Client: The target is a DUF2513 domain-containing protein from Apilactobacillus: MKLNHECVRKCLLVLENNIGVANAVDSKKLINALDYDKDESFYALQKLSEGGFIVGGPTVLYPVGGAQKHYAPITDITWKGHEYLDAIRDDKIWKKAKSATSSLKSVSLSVMKDVASHFLTEYIKGNLM

The starting nanobody, numbered sequentially, is: QVQLVESGGGLVQAGGSLRLSCAASRRADLLNSMAWFRQAPGKEREFVAKIRWNSGSTTYGDSVKGRFTISRDNAEYLVYLQMDSLKPEDTAVYYCAARVIRRLDEDEDRFNYWGQGTQVTVSS

The predicted pose of the binder on its target:
């Protein structure tokens, strides 16, 4: 399944508003609240977790009898997750990152993070002039 | 804070058409959906139409289905209600509403921002 980076960004924005100290987010509630295909949202959160951007989230378990979705709570946005979120929160930076990667068939979260961080750095340099 | 401003209301003859507009503030980063509701004097507020912001999926109340069309302009944060084949029973104050994701409540039908309303009057 292709990763929807708009969905990823929305997931992080909602998580920032809803994760607090000693609070967790129900991953199924988050998926149901978003206006994306539910499997698309599941996949976005799964990749965020595998990439080390969040702690917890939905996964697939393989018990006897076949694959089963598991909706673990999301307990934290990691330092890496916060760095990515801080780079993509601004619409100007986000649009540049999307435009720079738009000709590619697929882009990983790590690549998108590097691209967005690059444009944030360039924006800061431009304003210091 | 999201602010909603309706326009386009007025007086029209039965069988006529009107187009309502609603402008949402640019502070609606987590906008999920926008809707129109209406309230006639002495009646309960009635759902008219909803559009889901990202997908563009639409839902209509039974009394307006086939006559009214909701649409949006994502870039300008605008929502429209095209009202055709108007009847005297469509006379009401029309409210624009928005659902912005803040807390992860399960109530998808709870709209947390509302406009002041615009009067639509359909004469016989």
């Amino acid at each position: 399944m292709k990763l929807n980076h708009e969905c990823v960004r929305k997931c992080l924005l909602v998580l920032e508003n809803n994760i607090g100290v000693a609070n967790a987010v129900d991953s199924k509630k988050l998926i149901n609240a978003l206006d994306y295909d539910k499997d698309e949202s599941f996949y976005a959160l799964q990749k965020l977790s595998e990439g080390g951007f969040i702690v917890g989230g939905p996964t697939v378990l393989y018990p006897v009898g076949g694959a089963q979705k598991h909706y673990a709570p999301i307990t934290d946005i990691t330092w890496k997750g916060h760095e990515y979120l801080d780079a993509i929160r601004d619409d100007k930076i986000w649009k540049k990152a999307k435009s720079a990667t738009s000709s590619l068939k697929s882009v990983s979260l790590s690549v998108m993070k590097d691209v967005a961080s690059h444009f944030l750095t360039e924006y800061i340099k431009g304003n210091l002039m | 804070q999201v602010q909603l401003v309706e326009s386009g209301g007025g007086l029209v003859q039965a069988g006529g058409s009107l187009r309502l507009s609603c402008a949402a503030s640019r502070r609606a980063d987590l906008l999920n959906s926008m809707a129109w509701f209406r309230q006639a004097p002495g009646k309960e507020r009635e759902f008219v139409a909803k559009i889901r912001w990202n997908s563009g999926s639409t839902t209509y109340g039974d009394s307006v289905k086939g006559r009214f069309t909701i649409s949006r302009d994502n870039a300008e944060y605008l929502v429209y209600l095209q009202m055709d084949s108007l009847k005297p029973e469509d006379t009401a104050v029309y409210y624009c509403a928005a659902r912005v994701i803040r807390r992860l409540d399960e109530d998808e039908d709870r709209f947390n921002y509302w406009g002041q309303g615009t009067q639509v009057t359909v004469s016989s």

Consultant: Every structure and outcome here is predicted by a model, with no binding measured.

Client: Does L30P improve complementarity with the target?

Consultant: No, predicted binding is about unchanged. In CDR1, proline keeps leucine's packing against the target's helical L13 and V14 and adds K10, so either nonpolar side chain seems to fit. The parent sequence stays.

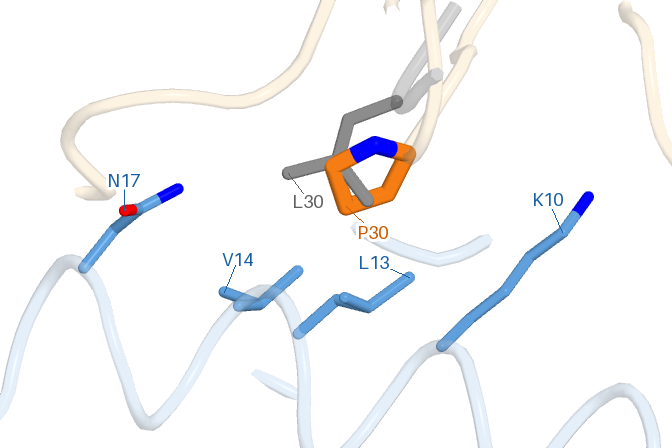
L30P beside target K10, L13, V14 and N17, with the old side chain gray, the new orange and target residues blue. Only one of the repeated predictions is pictured each time, with dashes for its possible hydrogen bonds; only those that persist from model to model count as bonds in the text.

Client: Is binding preserved, improved or reduced following I101L?

Consultant: Greatly improved, in the prediction. In CDR3, isoleucine rests on target V14, while leucine also reaches A33 and L34. Branching farther from the backbone probably suits this hydrophobic patch. I101L joins the parent sequence.

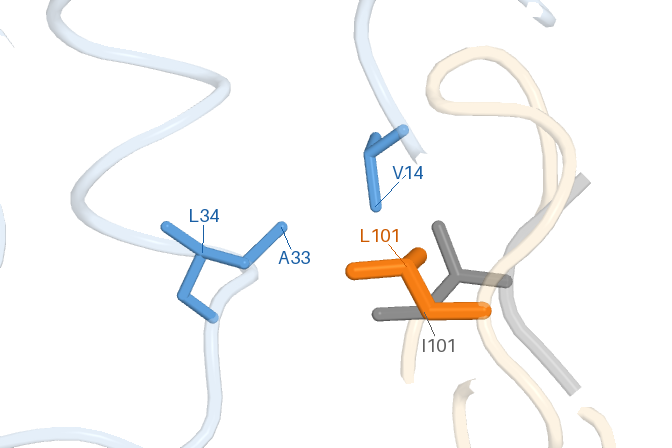
I101L with target V14, A33 and L34.

Client: The N54R+R102N variant and the parent sequence bind about equally. True or false?

Consultant: True, as modelled. In CDR2, R54 still lies against the target's D35–Y36 loop but makes fewer hydrogen bonds. Position 102 loses its backbone hydrogen bond to target N18. New CDR1 contacts may compensate, and the pair is not kept.

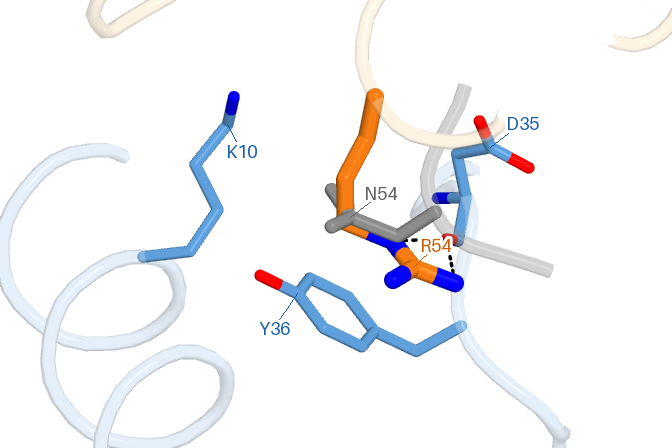
N54R with target K10, D35 and Y36.

Client: Does N32D+N54R+R102N retain, exceed or fall short of the parent sequence's binding?

Consultant: It is predicted to exceed it, and all three mutations carry forward. The previous round points to N32D as the difference, at least alongside the other two. Yet this CDR1 residue gives up hydrogen bonds to the backbone of target A33 and D35 and now only grazes them, so the contacts don't explain the gain.

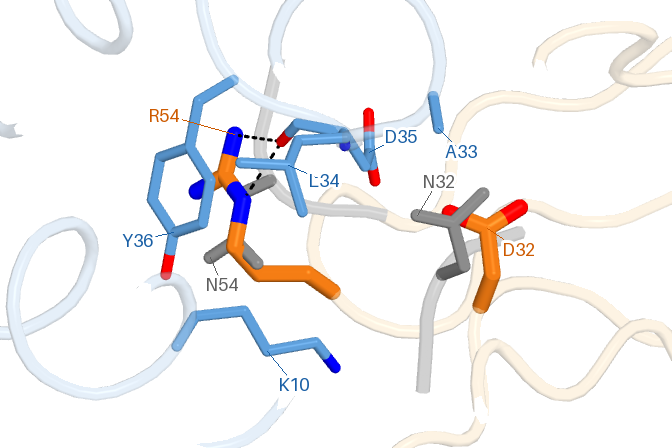
N54R and N32D with target K10, A33, L34, D35 and Y36.

Client: How does L30V change affinity?

Consultant: Predicted affinity hardly moves. Valine covers target L13, V14 and N17 as leucine does, suggesting the extra length is dispensable. The parent sequence stays.

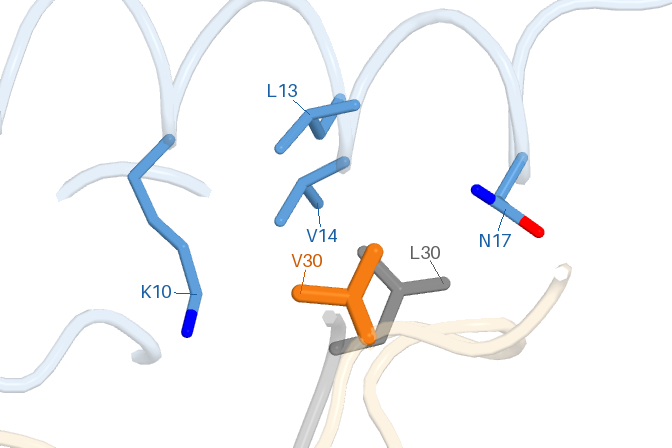
L30V with target K10, L13, V14 and N17.

Client: Does R27K+D32S+R99K improve the fit?

Consultant: No, modelled binding worsens. Neither residue at 27 holds a steady contact. Serine gains a hydrogen bond to target A33's backbone, while lysine loses the one R99 makes from CDR3. Binder E106 also loses its bond to target N32. Arginine's broader hydrogen-bonding group may matter, but the mutations aren't separated.

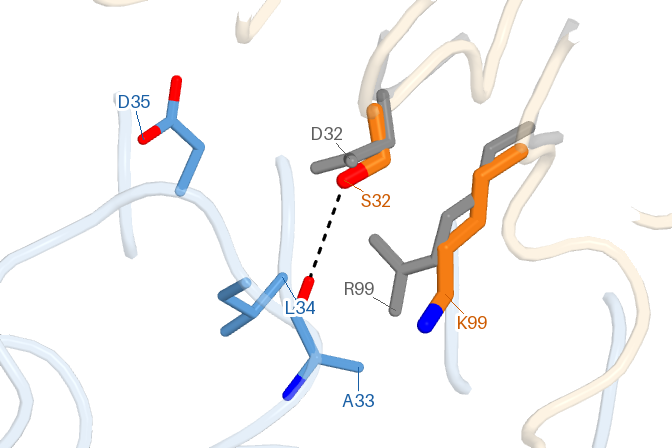
D32S and R99K with target A33, L34 and D35.

Client: Is binding preserved, improved or reduced with A28N+L30V?

Consultant: Improved, by prediction, and both enter the parent sequence. V30 keeps the same target partners, and position 28 has no stable contact before or after. Since L30V alone is neutral, A28N or the combination may act indirectly: binder L101 gains packing on target A33, and binder N102 on target N17.

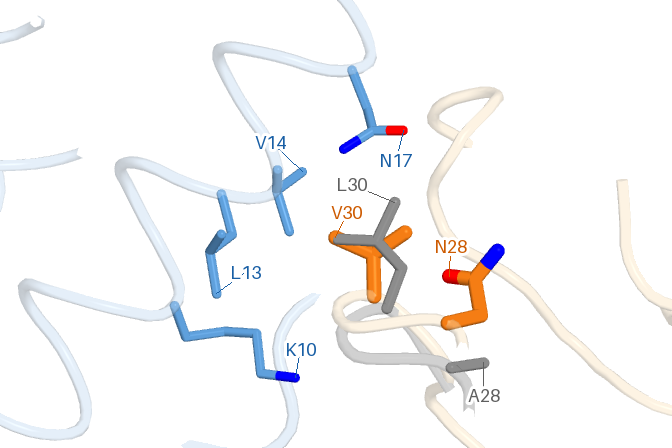
L30V and A28N with target K10, L13, V14 and N17.

Client: R52Y+R99V binds about as well as the parent sequence. True or false?

Consultant: False; predicted binding is far worse. In CDR2, tyrosine still touches target D35 but lacks the charge for R52's salt bridge. Valine's side chain cannot replace R99's hydrogen bond to target A33. Either loss could contribute.

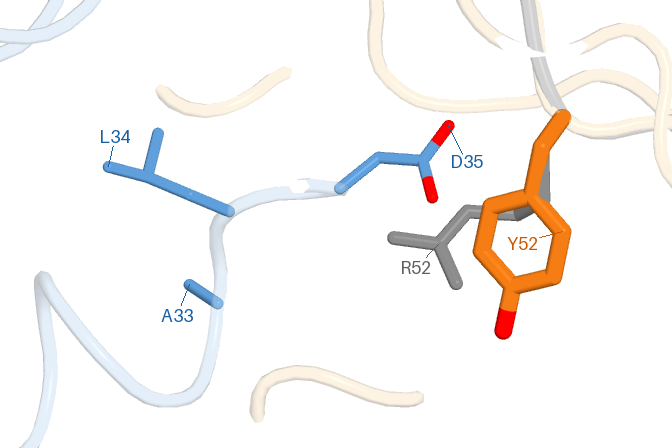
R52Y with target A33, L34 and D35.

Client: Does L31P+R54D+L101V retain, exceed or fall short of the parent sequence's binding?

Consultant: It falls far short in the model, which finds no reliable placement. Binder L31 only brushes target K10, but proline could distort CDR1. Aspartate puts negative charge near target D35, and valine shortens the leucine covering target V14 and A33. All are plausible causes.

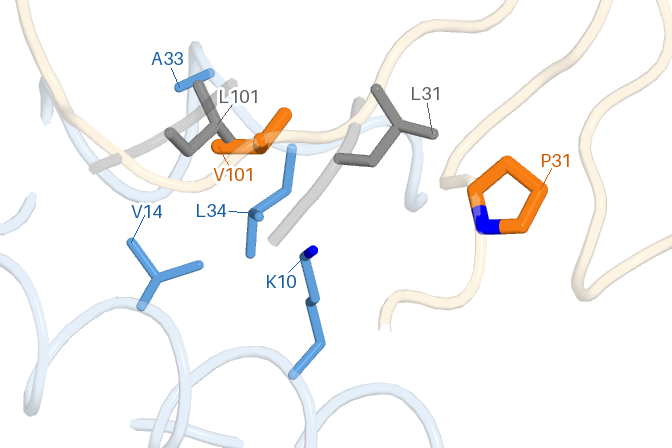
L101V and L31P with target K10, V14, A33 and L34.

Client: How does D32E+L104F change affinity?

Consultant: It sharply lowers predicted affinity. The longer glutamate approaches target D35, inviting repulsion. In CDR3, L104 packs against target K29 and L30 and hydrogen-bonds through its backbone to N18. Phenylalanine reaches target V14 and V25 but loses that bond and K29. Charge, bulk or both may be responsible.

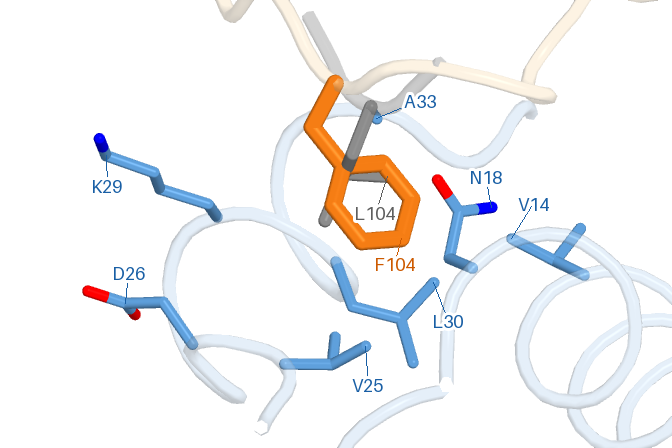
L104F with target V14, N18, V25, K29 and L30.

Client: Does R27K+L101H+L104E improve complementarity?

Consultant: No, computed binding is much worse, with no dependable bound arrangement. R27 has no steady partner to lose, but both leucines cover nonpolar target surface, around V14 and L30. Burying polar or charged groups there is probably costly.

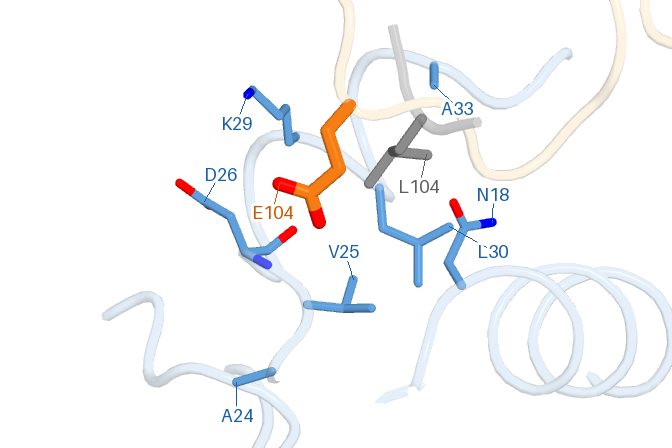
L104E, laid onto the parent sequence's pose, with target N18, V25, K29, L30 and A33.

Client: Is binding preserved, improved or reduced following R99V alone?

Consultant: Greatly reduced, as predicted. The hydrogen bond to target A33's backbone disappears, as do binder L104's packing on target K29 and binder E106's bond to target N32. Those bonds also vanish in the lysine variant, suggesting arginine helps position CDR3. R99V alone could account for the earlier double mutant's drop, leaving R52Y's effect unresolved.

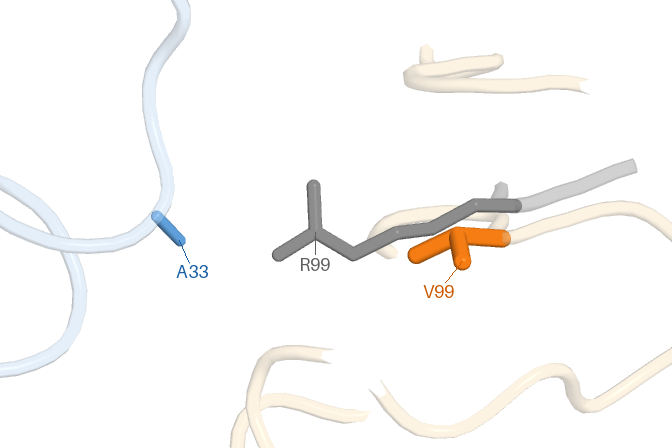
R99V with target A33.

Client: D105S and the parent sequence bind about equally. True or false?

Consultant: True, in the prediction. This CDR3 aspartate only skims target A33, and serine skims K29 and A33, so the charge seems to contribute little. D105 stays.

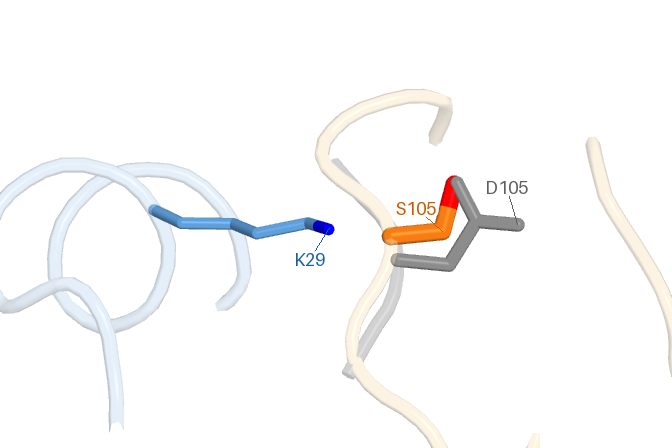
D105S with target K29.

Client: Does L101V+L104V+D105G retain, exceed or fall short of the parent sequence's binding?

Consultant: It is predicted to fall far short, and its placement is too uncertain to read contacts. The valines may not reach the target's V14, A33 and L30 as the leucines do, and glycine may loosen CDR3.

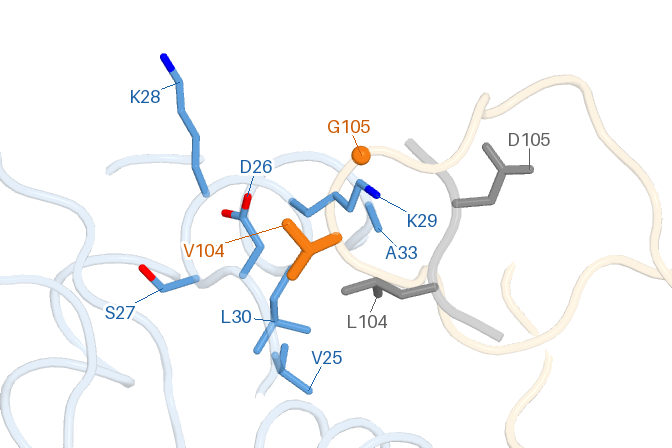
L104V and D105G, laid onto the parent sequence's pose, with target V25, K29, L30 and A33.

Client: How does R54P+S55N change affinity?

Consultant: Modelled affinity drops steeply, with no convincing complex. In the parent sequence, both residues hydrogen-bond to target D35, and R54 rests on target Y36. Proline could bend this CDR2 turn, and asparagine may not fit where serine does.

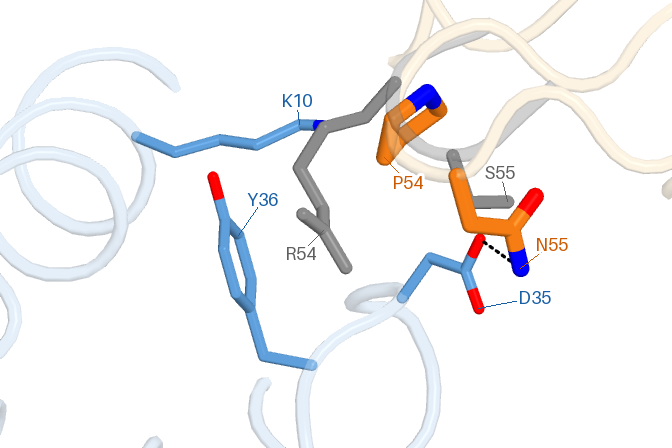
R54P and S55N with target K10, D35 and Y36.

Client: Does L31I+S55L+L104F improve the fit?

Consultant: No, predicted binding is far worse, and the nanobody shifts. Position 31's light contact moves from target K10 to D35. L55 packs on target D35 and Y36 but lacks serine's hydrogen-bonding hydroxyl. F104 spreads across more surface yet again loses the backbone bond to target N18. No single cause is isolated.

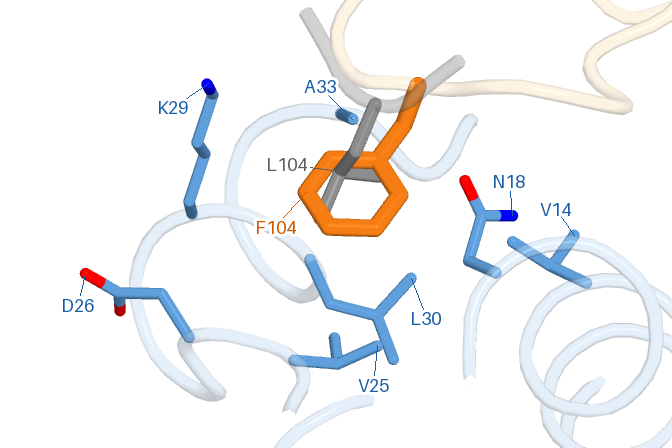
L104F with target V14, N18, V25, K29, L30 and A33.

Client: Is binding preserved, improved or reduced following L31V?

Consultant: Reduced, according to the model, although valine gains a backbone hydrogen bond to target K10, which leucine only brushes. The contacts don't explain this; leucine may support CDR1's shape.

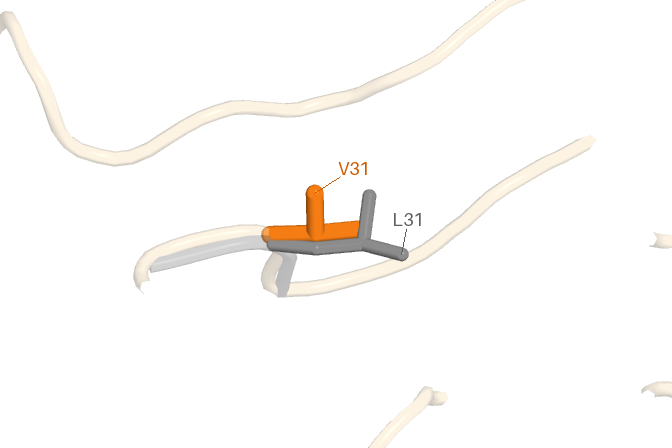
L31V, with no target residue close enough to be drawn.

Client: Which design comes out best?

Consultant: The one carrying A28N+L30V+N32D+N54R+I101L+R102N, with a confidently modelled interface and far better predicted binding than the start: QVQLVESGGGLVQAGGSLRLSCAASRRNDVLDSMAWFRQAPGKEREFVAKIRWRSGSTTYGDSVKGRFTISRDNAEYLVYLQMDSLKPEDTAVYYCAARVLNRLDEDEDRFNYWGQGTQVTVSS

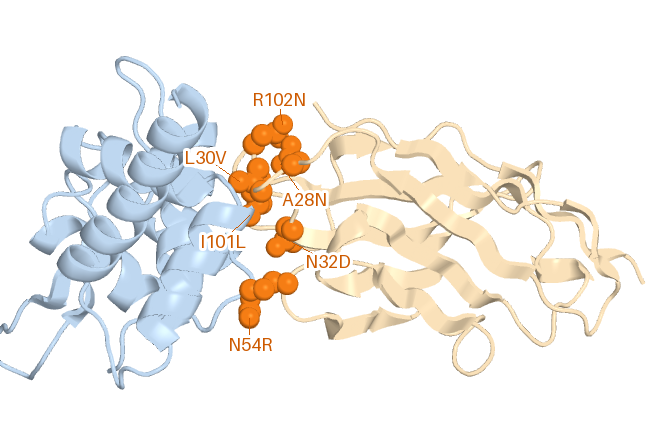
The final complex, target pale blue and binder pale orange, with side chains that differ from the start as orange spheres.

Client: What does this target want from a binder?

Consultant: The predictions favor nonpolar side chains against its helices: leucine at binder 101 over target V14 and A33, leucine at 104 against target K29 and L30, and valine or leucine at 30 over target L13 and V14. Around the target's D35–Y36 loop they favor positive charge and hydrogen bonding, supplied by binder R52, R54 and S55, though their individual shares are uncertain.

Single mutations most clearly support binder L101, R99 for its bond to target A33's backbone, and L31, while 105 tolerates serine. Combined mutations argue more tentatively against shorter or polar residues at 101 and 104, phenylalanine at 104, proline at 31 or 54, and acidic side chains reaching toward target D35, although the shorter aspartate is favored at binder 32.